Side-chain swaps in a minibinder for a DUF2004 protein

The target is a DUF2004 domain-containing protein from Bacteroidota.

Target sequence: MEQFELPYFGKVDVDRLTEEQEYMEIDFQGRKVILMWFAEEINETYFQNAKTILDDLDTFDKNNLSLLYQEFDNSEDKTVLEYLEYHLEEMHEKFTKIIGDSSTKSEKTQKLLHALKLKAIAFHDDEIVPDYVLNQEISDQVLGIYINENLEKRIAWES

Starting binder sequence: SIDRELAQLRAQADAYERQEREYIELLDAFDTGNVEKIEAFLESRRGFPREPLDSAEDYRRHKKRAQRALISVKHKLDRVERRIRRLERERA

All structures and outcomes here are computed rather than measured, with each effect reflecting how a model rates the predicted interface.

What does H75Y do to the starting binder, our first template? The variant is predicted to bind far more weakly. H75, on the binder's third helix, rests against target Y23, and with tyrosine there the model cannot place the binder reliably. The larger ring may not fit.

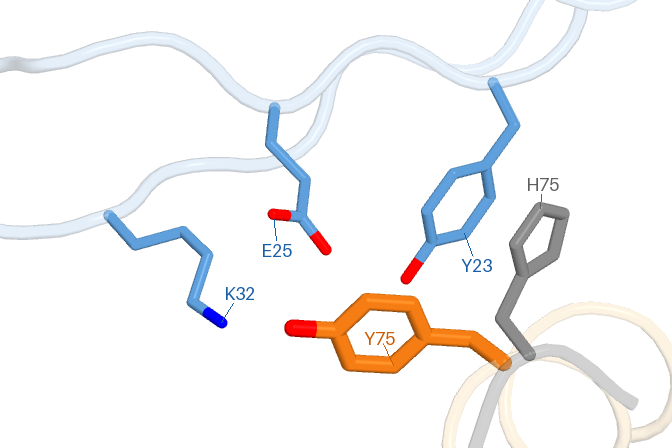
H75Y laid onto the template's pose near target Y23, E25 and K32, with the old side chain gray, the new one orange and target residues blue. The close-ups each come from a single predicted structure, whose polar contacts are dashed; the discussion ignores those that don't recur across predictions.

How does R46Y, in a binder loop, fare? Computed binding drops sharply. The arginine lies against target Y86, where another aromatic ring might seem at home, but the variant has no dependable modelled position, so contacts cannot explain the loss.

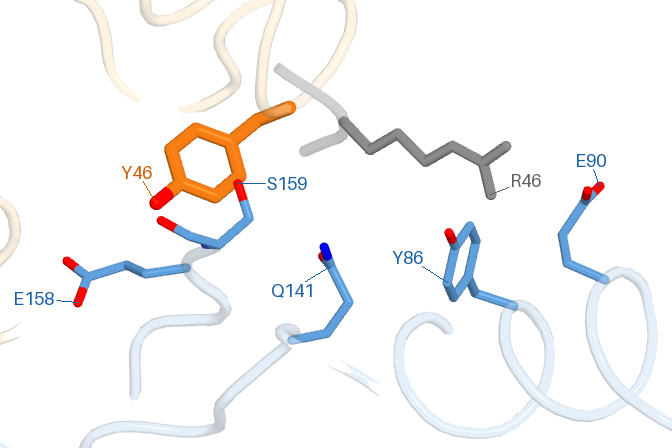
R46Y laid onto the template's pose near target Y86, E90 and Q141.

What about R65K, on the third helix? This is a much poorer predicted binder. R65 hydrogen-bonds to the backbone of target D140 and S159 and touches V142. Lysine keeps the S159 bond but loses the other two contacts, while binder R68 parts from target H124. Arginine's branched tip, with its several hydrogen-bond donors, probably matters beyond its charge.

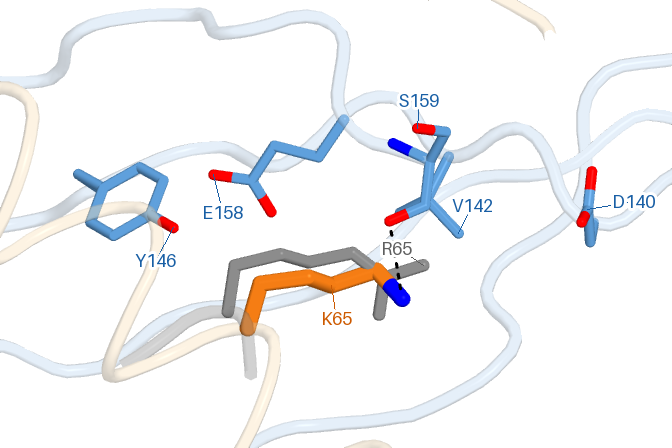
R65K beside target D140, V142, E158 and S159.

What happens when S72I and K76E are made together on that helix? The variant is expected to be a much stronger binder and becomes the template. Serine only grazed the target, whereas isoleucine settles against its M36, K119 and Q136, and binder H75 gains contact with target I34. Position 76 makes only glancing contact before and after. Added nonpolar packing on the target's strands is the likelier cause, though neither swap is tested alone.

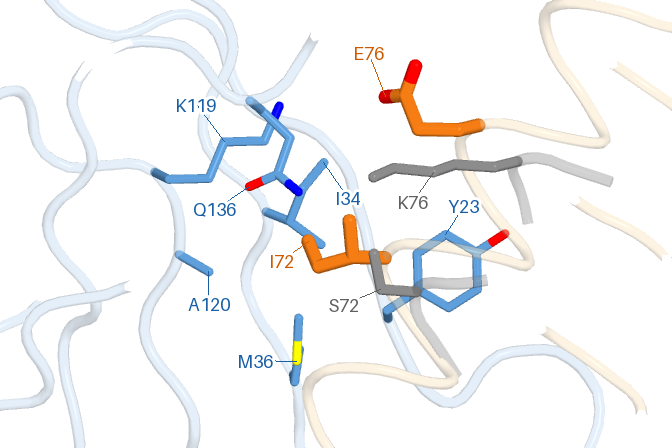
S72I and K76E near target I34, M36, K119 and Q136.

What is the effect of D78N, farther along the helix? Computed binding goes down, so D78 stays. The swap removes a negative charge, but neither side chain touches the target consistently, and the contacts do not account for the decline.

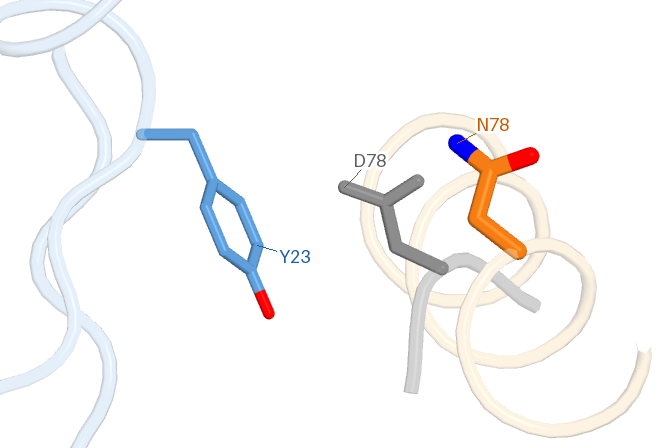
D78N with target Y23.

How does R60K, earlier in the same helix, compare? Predicted binding is about the same, and the template is kept. Both residues are positive and neither has a lasting target partner, which plausibly makes them interchangeable.

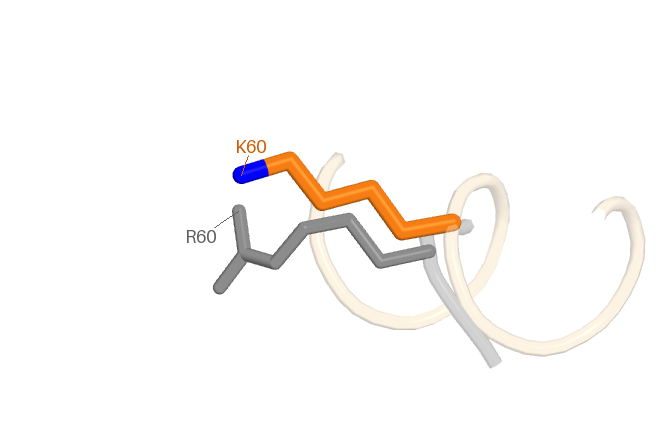
R60K, with no target residue close enough to draw.

What does R46H do in the loop? The model finds this variant about as likely to bind, and the swap is not kept. Histidine preserves the contact with target Y86 and adds one with W157. Arginine thus seems dispensable here, and the earlier tyrosine result cannot be blamed on rings in general.

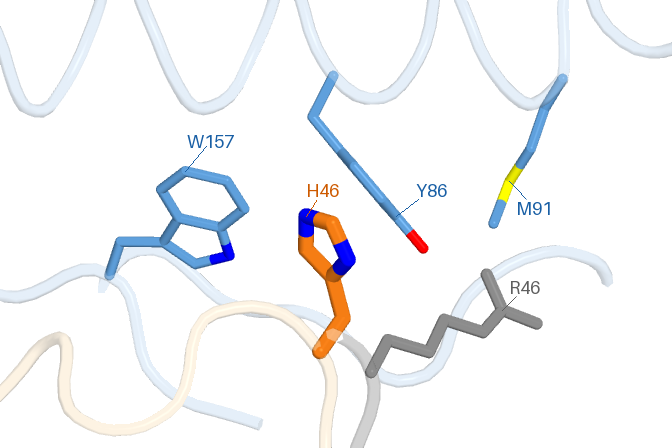
R46H near target Y86, M91 and W157.

What comes of pairing K64H with Q67R on the third helix? The variant is predicted to bind more weakly and is set aside. Histidine still touches target H124 but gives up lysine's salt bridges to D126 and E127. At binder position 67, arginine keeps target F38 and loses H124. The missing bridges could contribute, but the two swaps' effects cannot be separated.

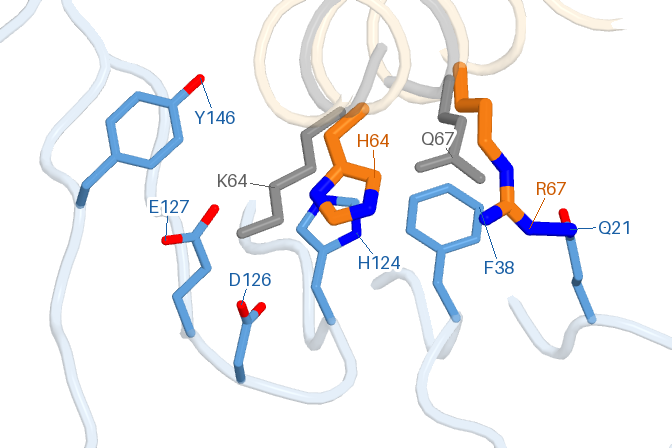
K64H and Q67R near target F38, H124, D126 and E127.

And R65I with R79K, on the same helix? This variant is far less likely to bind, by the model. Isoleucine's side chain cannot hydrogen-bond to the backbone of target D140 or S159 and touches only E158. Binder R79 merely brushed target E25, while its replacement sits near the like charge of target K119. Either could hurt, although R65K already suggests that position 65 is demanding.

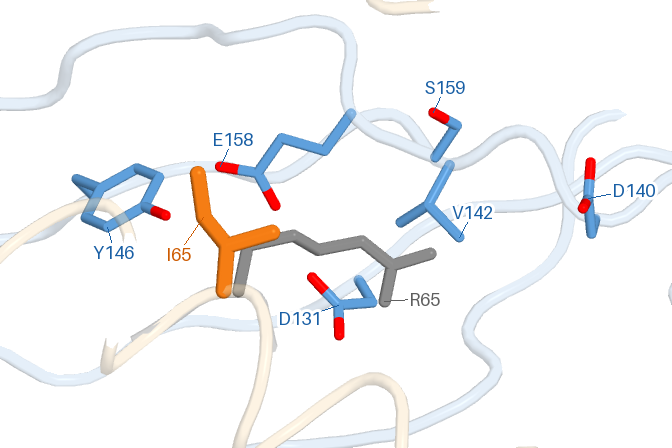
R65I beside target D140, V142, E158 and S159.

How do R45Y in the loop and E76A on the third helix work out? They give a poorer predicted binder, and neither is carried forward. Tyrosine stays against target S159 but forfeits arginine's salt bridge to D140, and alanine loses glutamate's faint contact with target K119. The lost charge pair is a plausible cause, though it is not isolated.

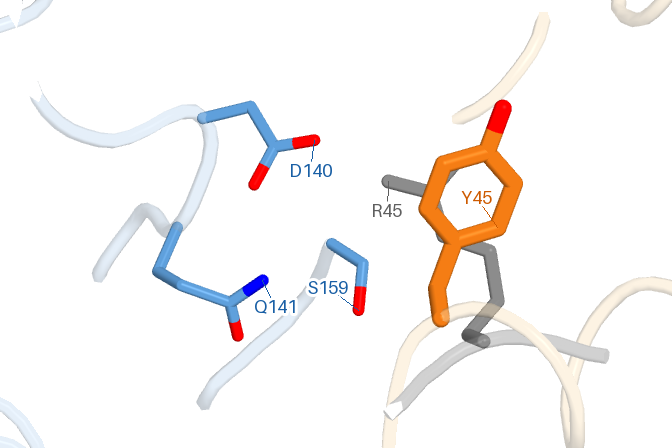
R45Y near target D140, Q141 and S159.

What follows from R68S and H75A, both on the third helix? The variant is expected to be a weaker binder. R68 reaches across target M36, A122, H124 and V129, forms salt bridges with D131 and E158, and hydrogen-bonds to Y146. Serine retains only M36. Binder R65 picks up target D131 but loses its bonds to the target backbone. Alanine at 75 still touches target Y23 and I34, without histidine's hydrogen bond to E25. The broken arginine network looks the likelier explanation, but the swaps come together.

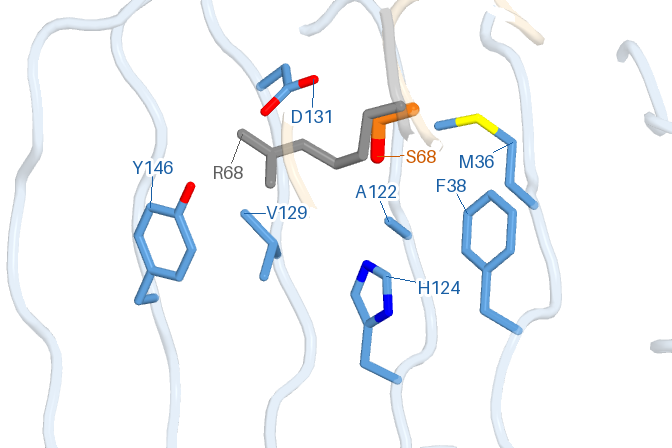
R68S among target M36, A122, H124, D131 and Y146.

What if that helix takes R61L and R68I instead? Computed binding falls steeply, and no reliable complex emerges. Leucine removes a positive charge close to target R154, which might have helped, but isoleucine cannot reproduce the polar bonds of binder R68. That loss may dominate, though R61L could share the blame.

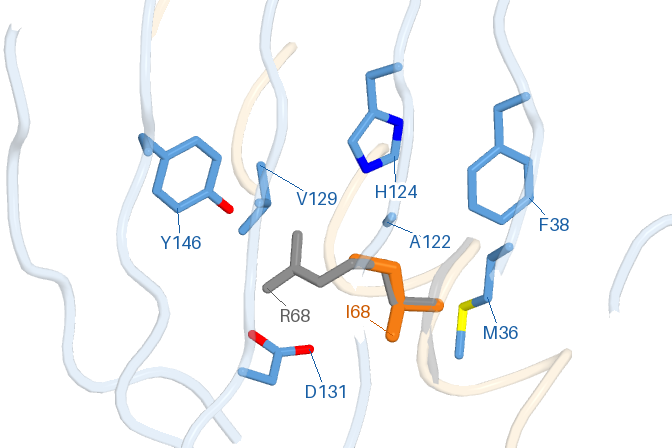
R68I laid onto the template's pose near target M36, H124, D131 and Y146.

How does H75V fare? It is predicted to bind more tightly and joins S72I and K76E in the template. Valine trades the hydrogen bond to target E25 for simple packing and still meets Y23 and I34, while binder E76 gains contact with target Q136. Given the tyrosine result on the starting binder, a compact nonpolar side chain seems to suit this patch of strand.

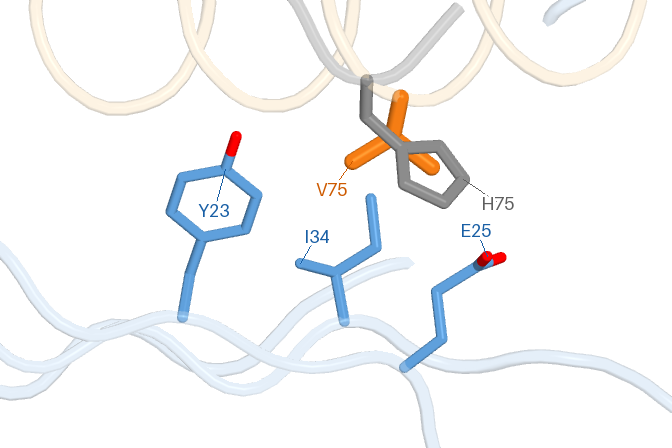
H75V against target Y23, E25 and I34.

What does the charge reversal K64E do? Computed binding hardly moves, and K64 stays. The salt bridges to target D126 and E127 vanish, but contact with H124 remains, and binder R61 now pairs with target E127, perhaps compensating. This weakens the case that lost bridges alone explain the K64H and Q67R result.

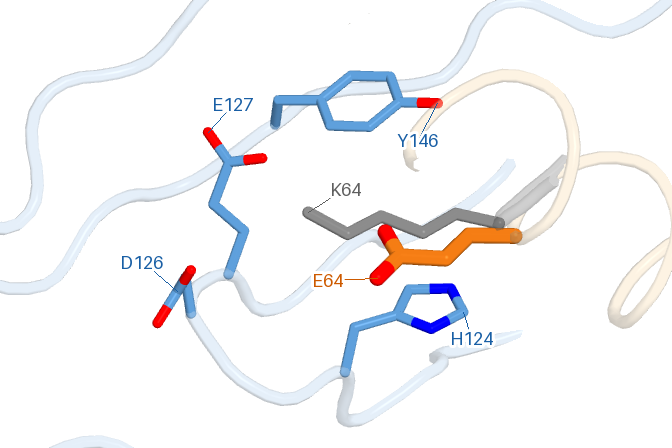
K64E near target H124, D126 and E127.

What about the loop swap R50N together with K64M? The variant is a comparable predicted binder and is not adopted. Asparagine loses arginine's salt bridge to target E82 and its contact with W157. Methionine lies against target H124 and Y146 without lysine's bridges, while binder R60 pairs with target D126. The lost contacts may be minor, or offset by the new ones.

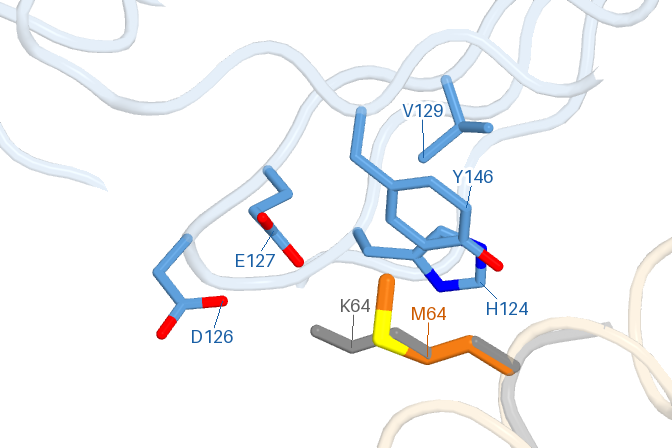
K64M near target H124, D126, E127 and Y146.

What results from Y16M, on the first helix, and E51L, in the loop? Predicted binding is essentially level, leaving the template as it is. Methionine drops a hydrogen bond to the backbone of target Q136. Leucine exchanges a salt bridge with target R154 and contact with A156 for contact with E158. Neither polar link appears essential, at least in this combination.

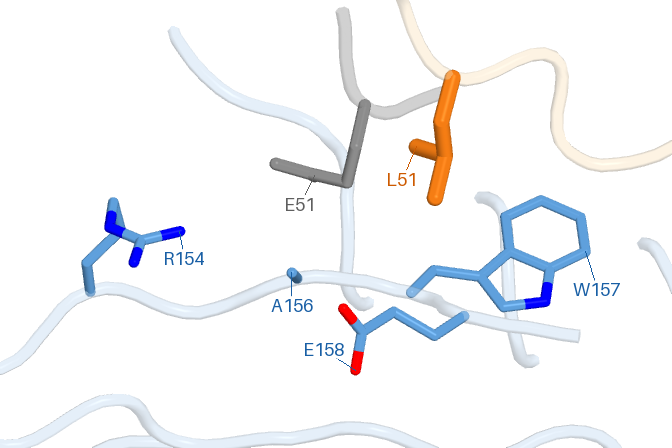
E51L near target R154, A156 and E158.

Which design comes out best overall? It carries S72I, K76E and H75V, has a confidently modelled interface, and is expected to be a much stronger binder than the start.

Final sequence: SIDRELAQLRAQADAYERQEREYIELLDAFDTGNVEKIEAFLESRRGFPREPLDSAEDYRRHKKRAQRALIIVKVELDRVERRIRRLERERA

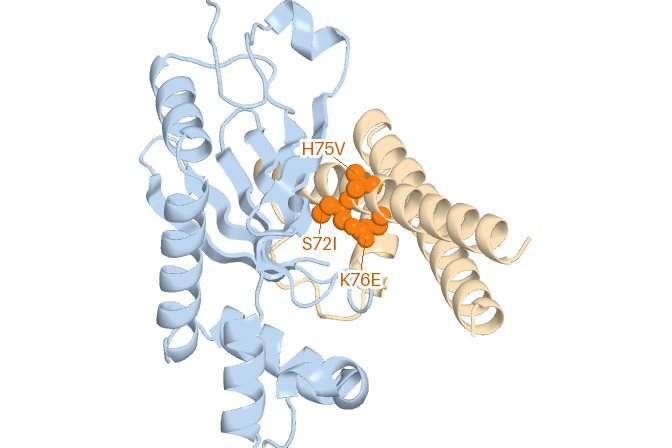
The final complex, with the target pale blue, the binder pale orange and the side chains from S72I, K76E and H75V as orange spheres.

So what does this target want from a binder? The predictions favor a helix laid across its strands, with arginines at binder positions 65 and 68. The first bonds to the backbone of target D140 and S159, and the second engages target D131, E158 and Y146, though it is only ever replaced in paired swaps. Farther along, they favor aliphatic side chains, with binder I71, I72 and V75 covering target Y23, I34, M36 and F38. In the final model, binder E76 pairs with target K119 and binder R45 with target D140, but their separate worth is untested.

Binder positions 16, 50, 51, 60 and 64 appear more forgiving, so a modelled salt bridge need not be an important one. The predictions argue against tyrosine at 46 or 75, asparagine at 78, and replacing either central arginine, even with lysine in the case of R65.